Designing a nanobody against a nicotinamidase-related amidase

The target is a nicotinamidase-related amidase from unclassified Lachnospiraceae, possibly one domain of it: MNILLIIDMQQTYFSKDWYDFTLIAKINHRIDEILAAGGLVIYVKNVAKHNGEPYISDFVEGLKVVGDNIFLKHAADAFTTPELDAFLKAQGVTSIEVVGIDGNVCVYKTALGAGKAGYEVRYNMDCIGTKGKEIKEKTLLGLQEAGIQI

The starting nanobody, numbered sequentially along the chain rather than by an antibody scheme, is: QVQLQESGGGLVQAGGSLTLSCAVSGLTSSTNFLGWFRQAPGKEREFVAAIGVFDGSTYYTDSVKGRFTISRDNAKNTVFLQMNSLKPEDTAVYYCAAALFGFPGVLRDEDAYDYWGQGTQVTVSS

Co-folded model of the target and the binder:
């Protein structure tokens, strides 16, 4: 079963000029491919702070939201949310593809967390956005050292 | 647009004290954390301390706990790093940084910070 894990594609992060809006279309296309292959699409929303209070931004406008498999995270690594791993294990999942933002922070840490949790992991660079234009060398090296497919 | 300017660096003898200041402009309701990082010659930049803009919570790397104190003057939009019991190992360029939509779980990661100052040199002589 093909699993697409979509990280932090939330409106608040696209309210600035940090990320290329073409990323949304690339992820939407990947969603269509996953669904056509009988796969599962899972979303993770970051719980941030705004004026010192917990804040959960809506998904970015234009993102395809298919189904209701939505999880909240309070750290960079989505696998610190035990409900996510429990859900994946209950589905018999052994491999996942991670996409979204930011490739040097939450997507990176989540890919490492997924590897540590025993999943085969693909870090799909075509569907990952970064504030600094490029995925940093230390991120690529960390993924390679962890055996994560880029 | 957040702008950060450090000051207060200089030469100090081991065991001495120094206070760094960071003048901050352009803060928004989204600017949740302000922090200090440092970079010694030939080393990677490392987290020192951070403070929550709205709740005043503080965070420190282990090597500075009990010696360094981060604080903020809300009225003047200034962040301070009080450095006591300085060691030669504290010699570095110190950078002030700001994180938008930050949260405690990412504060030690320099990639979570969106705006950076130019840095101020601190040199601790033996």
């Amino acid at each position: 079963m093909n699993i697409l894990l979509i990280i932090d594609m939330q409106q608040t992060y696209f309210s600035k000029d940090w990320y290329d809006f073409t990323l949304i279309a690339k992820i939407n296309h990947r969603i269509d491919e996953i669904l056509a292959a009988g796969g599962l699409v899972i979303y993770v929303k970051n719980v941030a702070k705004h004026n010192g209070e917990p804040y959960i931004s809506d998904f970015v406008e234009g993102l395809k939201v298919v189904g209701d498999n939505i999880f909240l995270k309070h750290a960079a690594d989505a696998f610190t949310t035990p409900e996510l791993d429990a859900f994946l294990k209950a589905q018999g999942v052994t491999s996942i593809e991670v996409v979204g933002i930011d490739g040097n922070v939450c997507v990176y840490k989540t890919a490492l967390g997924a590897g540590k949790a025993g999943y085969e992991v693909r870090y799909n660079m075509d569907c990952i956005g970064t504030k600094g234009k490029e995925i940093k060398e230390k991120t690529l090296l960390g993924l390679q050292e962890a055996g994560i497919q880029i | 647009q957040v702008q950060l300017q450090e000051s207060g660096g200089g030469l100090v003898q081991a065991g001495g004290s120094l206070t760094l200041s960071c003048a901050v402009s352009g803060l928004t309701s989204s600017t949740n954390f302000l922090g200090w990082f440092r970079q010694a010659p030939g080393k990677e930049r490392e987290f020192v301390a951070a403070i929550g803009v709205f709740d005043g919570s503080t965070y420190y790397t282990d090597s500075v706990k009990g010696r360094f104190t981060i604080s903020r003057d809300n009225a003047k939009n200034t962040v301070f790093l009080q450095m006591n019991s300085l060691k030669p190992e504290d010699t570095a360029v110190y950078y002030c940084a700001a994180a938008l939509f930050g949260f405690p779980g990412v504060l030690r990661d320099e990639d979570a910070y969106d705006y950076w100052g130019q840095g101020t040199q601190v040199t601790v002589s033996s």

All structures and effects on binding here are computed predictions, not measurements.

What do F103Y and D109T, both in the nanobody's CDR3, do to the strength of the complex? They are predicted to weaken it. Neither the starting design nor this mutant is placed reliably on the target, so contacts cannot explain the decline, and neither mutation can be singled out. The start remains the running best.

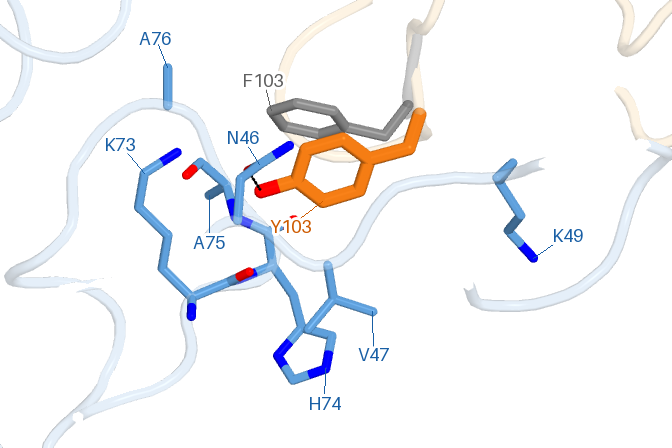
F103Y near target N46, H74, A75 and A76, with the old side chain gray, the new one orange and target residues blue. Only one of the repeated predictions is pictured each time, with dashes for its possible hydrogen bonds; the discussion ignores those that don't recur across predictions.

How would F54T in CDR2 change the interaction with the target? It is predicted to make little difference. A small polar side chain replaces an aromatic ring, but the binding position is uncertain with either, and the mutation is not kept.

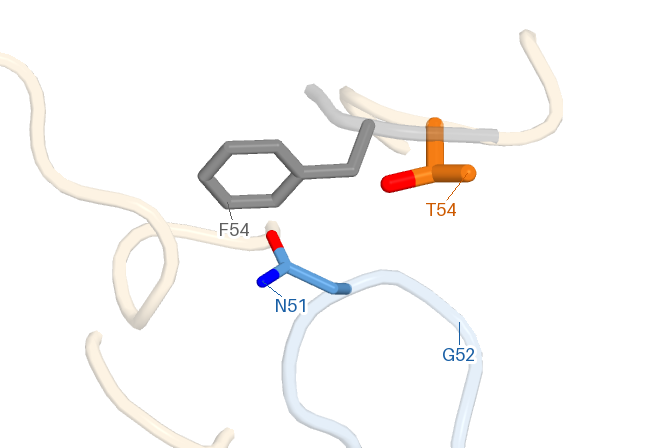
F54T with target N51 and G52.

Does E110W in CDR3 hurt binding? Yes, predicted binding suffers. The mutation trades a negative charge for a bulky ring, but neither version docks convincingly enough to show why that matters.

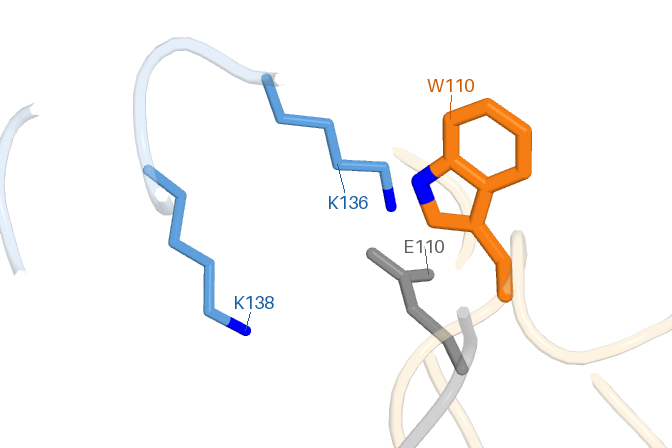
E110W with target K136 and K138.

What does F103A do to the complex? It weakens it in the prediction. Alanine removes a large hydrophobic surface from CDR3, though without a dependable pose the loss cannot be tied to any contact.

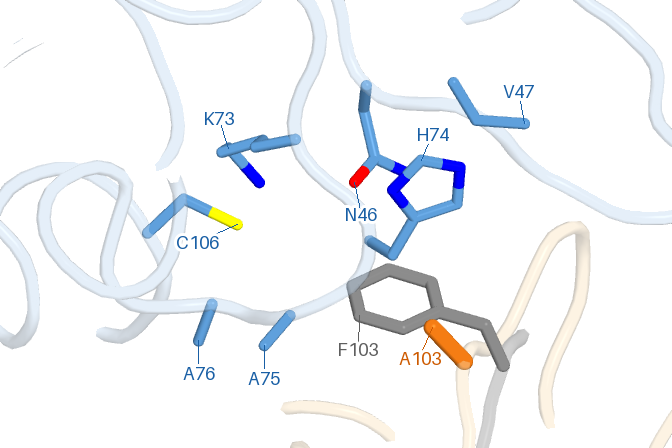
F103A with target N46, H74, A75 and A76.

How would N32I in CDR1 change the interaction? It would be expected to weaken it. A branched hydrocarbon replaces a polar amide, and the nanobody's placement stays too uncertain to offer a reason.

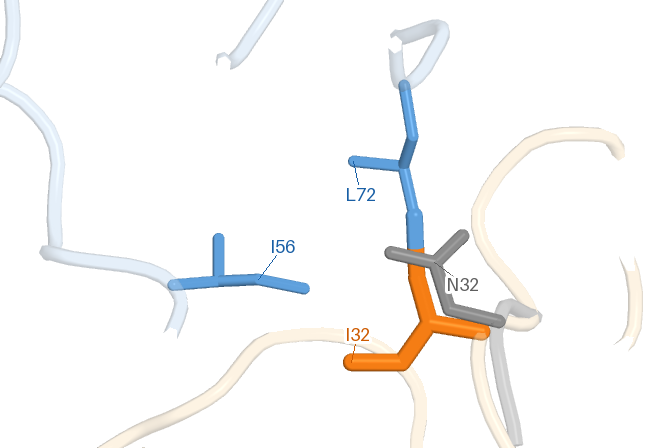
N32I with target I56 and L72, the old binder laid onto the new pose.

Is D109I in CDR3 bad for binding? Yes, the prediction is worse. An acidic residue becomes hydrophobic, again with no trustworthy contacts to interpret. The starting sequence is still the running best.

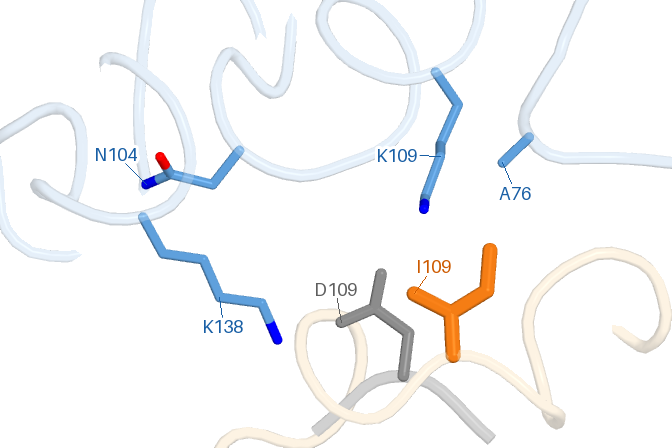
D109I with target A76, N104, K109 and K138.

What does S30E in CDR1 do to the strength of the complex? It is predicted to strengthen it greatly. With serine the pose is unresolved, whereas with glutamate the nanobody settles into a credible one. E30 hydrogen-bonds to target T12 and H50, rests against H50 and forms a salt bridge with target K16. Its longer, negatively charged side chain plausibly reaches polar partners that serine cannot. This mutant becomes the running best.

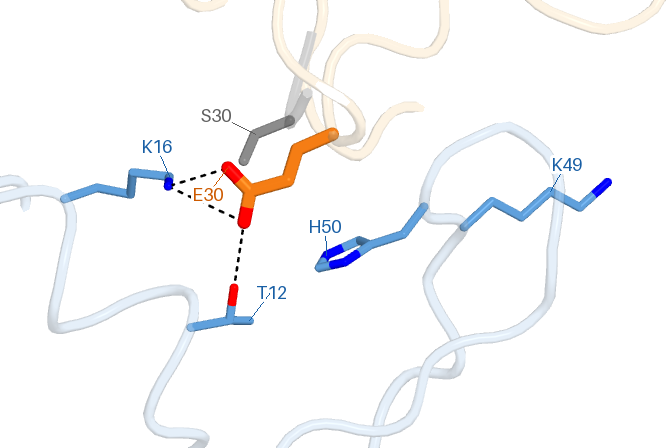
S30E with target T12, K16, K49 and H50.

How would N32T in CDR1, together with D114F in CDR3, change the interaction? The pair strengthens it in the model. N32 hydrogen-bonds to the backbone of target K49, while T32 simply lies against that residue. D114 touches target W18 and forms a salt bridge with K131. F114 gives up the charge pair but nestles among target Y13, W18, Y19 and K131, and its backbone hydrogen-bonds to W18. A ring should suit such an aromatic patch, although this mutant alone cannot divide the credit.

Nearby, the nanobody's E30 loses its K16 salt bridge and its packing against target H50, now leaning on target T12 and Y55 and hydrogen-bonding to Y55. The nanobody's S29 also loses a backbone hydrogen bond with target N51. Both mutations are carried forward.

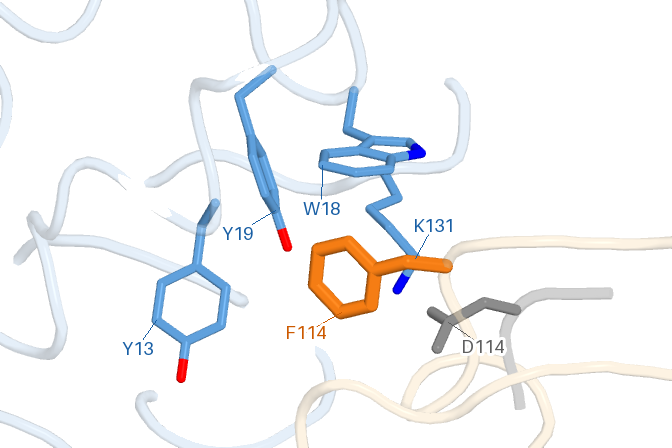
D114F with target Y13, W18, Y19 and K131.

Does F101Q in CDR3 hurt binding? Yes, predicted binding falls sharply. F101 sits among target Y13, I101, D102, V105 and C106, a largely hydrophobic pocket. Glutamine hydrogen-bonds to Y13 and touches Y13 and A48, but leaves the rest of the pocket, and the nanobody's L100 loses contact with Y13 too. The new hydrogen bond seems a poor exchange for a buried ring, so F101 stays.

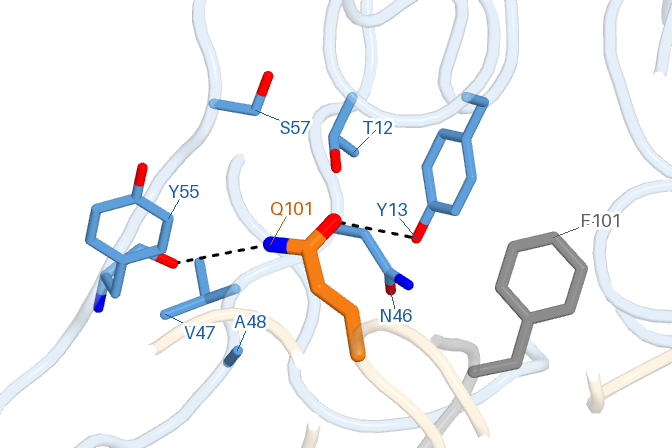
F101Q with target Y13, N46, A48 and Y55.

What does S29H in CDR1 do to the complex? It is predicted to strengthen it. Serine touches only target H50, while histidine keeps that contact and extends to target Y55. The imidazole ring probably helps by offering a broader surface to these aromatic side chains. S29H joins the running best.

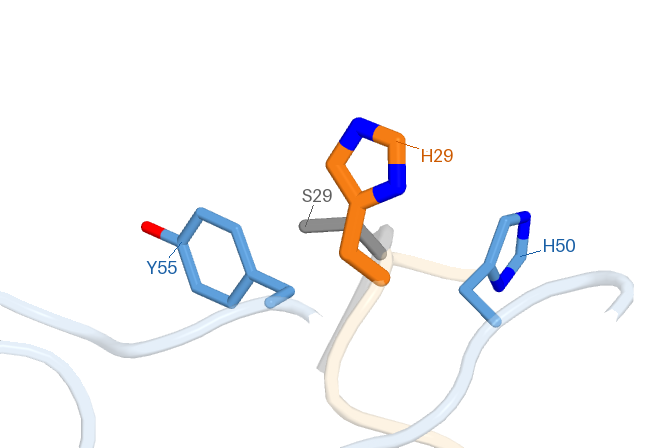
S29H with target H50 and Y55.

How would F114D, restoring the original CDR3 residue, change the interaction? It would be expected to weaken it severely. F114 lies against target Y13, W18, Y19 and K131, but with aspartate the nanobody no longer has a reliable pose at all. Because T32 is still present, this mutant isolates position 114 and suggests that the ring accounts for much of the earlier gain from N32T and D114F. F114 is retained.

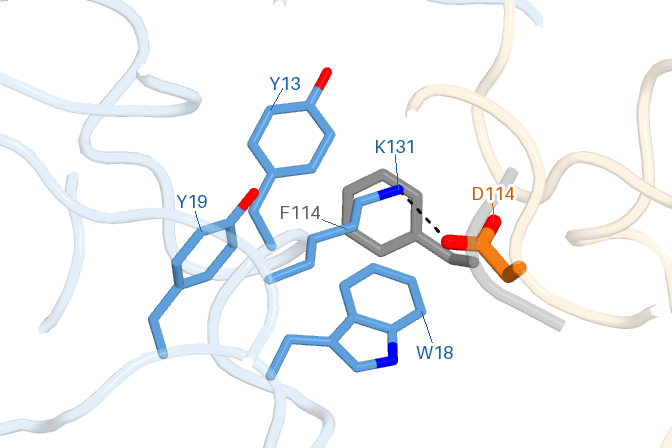
F114D with target Y13, W18, Y19 and K131.

Does F101Y cost any binding? Yes, the modelled interaction is weaker. Tyrosine keeps phenylalanine's contacts with target Y13, V105 and C106 but loses I101 and D102, and the nanobody's E30 loses its hydrogen bond to target Y55. The decline is milder than with glutamine, which suggests that the pocket favors a ring yet accommodates the added hydroxyl poorly. The running best is unchanged.

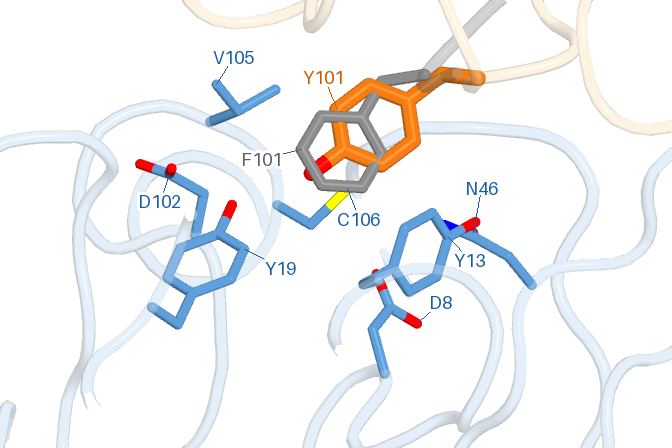
F101Y with target D8, Y13, D102, V105 and C106.

What do D111E and F114L, both in CDR3, do to the strength of the complex? They are predicted to weaken it greatly. In the running best, D111 forms a salt bridge with target K136 and a backbone hydrogen bond to K131, while F114 occupies the aromatic patch. The mutant's placement becomes uncertain, even though glutamate keeps the charge and leucine stays hydrophobic. Losing the ring would fit the result for F114D, but the longer acid could also be responsible. Neither mutation is kept.

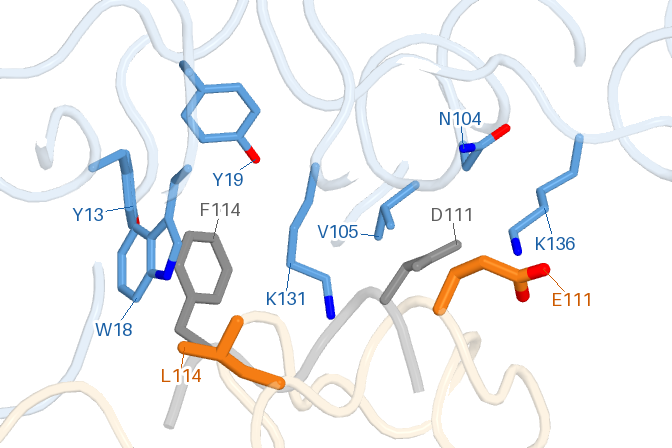
F114L and D111E with target Y13, W18, Y19, K131 and K136.

How would F101D change the interaction? The prediction is much weaker binding. Of phenylalanine's pocket contacts, aspartate keeps only target Y13. It instead hydrogen-bonds to target T12 and H50, makes backbone hydrogen bonds with Y13 and N46, and touches T12, A48 and Y55. The nanobody's H29 and E30 both lose hold of target Y55. There are gains elsewhere, with H29 making a backbone hydrogen bond to target H50, V106 meeting target A76 and Y115 meeting target K16. As with glutamine, new polar contacts apparently cannot make up for vacating the hydrophobic pocket, and F101 stays.

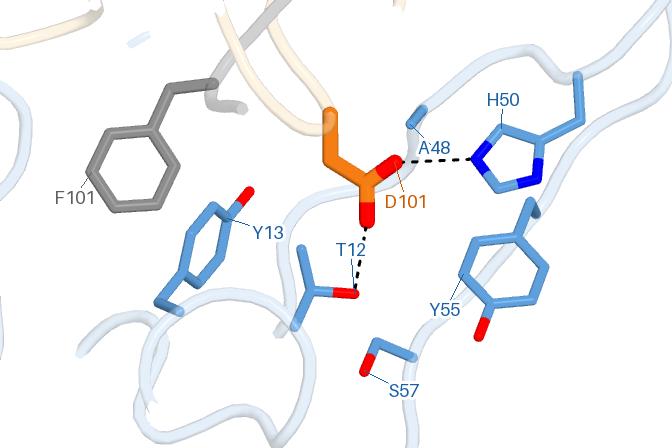
F101D with target T12, Y13, A48, H50 and Y55, the old binder laid onto the new pose.

Does F103Y on its own hurt binding? Yes, predicted binding suffers badly. Tyrosine keeps phenylalanine's contacts with target N46, H74, A75 and A76 and adds a hydrogen bond to N46, while the nanobody's E30 loses its bond to target Y55. These changes do not readily explain so large a drop, though the hydroxyl may be awkward to bury here. The mutation is not kept.

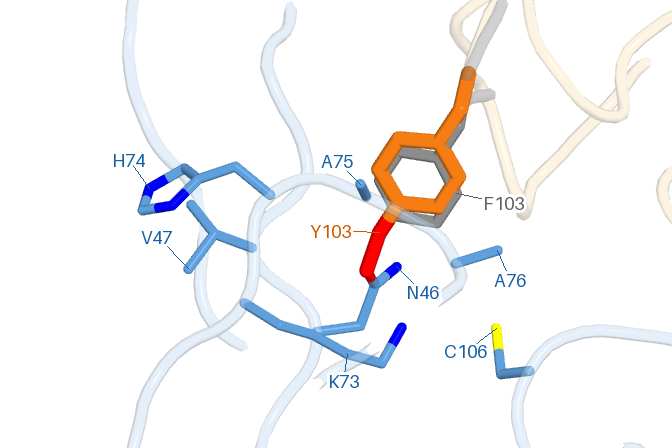
F103Y with target N46, H74, A75 and A76.

The best design overall carries S29H, S30E, N32T and D114F, and has a confidently modelled interface with far better predicted binding than the start: QVQLQESGGGLVQAGGSLTLSCAVSGLTHETTFLGWFRQAPGKEREFVAAIGVFDGSTYYTDSVKGRFTISRDNAKNTVFLQMNSLKPEDTAVYYCAAALFGFPGVLRDEDAYFYWGQGTQVTVSS

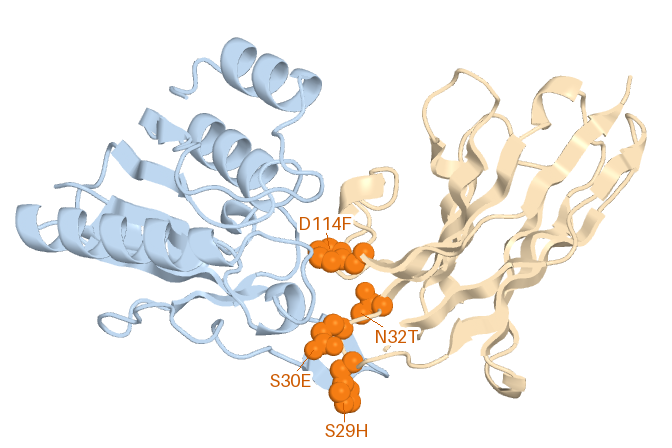
The final complex, with the target pale blue, the nanobody pale orange and side chains that differ from the start as orange spheres.

Against this target, the predictions favor a CDR3 anchored by phenylalanines. The nanobody's F101 fills the pocket around target Y13, I101, V105 and C106, F103 lies against target N46 and H74 to A76, and F114 meets target Y13, W18 and Y19. In CDR1 they favor glutamate at 30, hydrogen-bonding to target T12 and Y55, and histidine at 29, against target H50 and Y55. The nanobody's acidic E110 and D111 pair with target K136, and its T32 and F54 touch target K49, though the individual worth of these contacts is less certain.

The predictions disfavor polar or charged replacements at 101, aspartate at 114, alanine at 103, and even the extra hydroxyl of tyrosine at 101 or 103. At these anchors, a well-fitted hydrophobic ring appears to be worth more than an added hydrogen bond or salt bridge.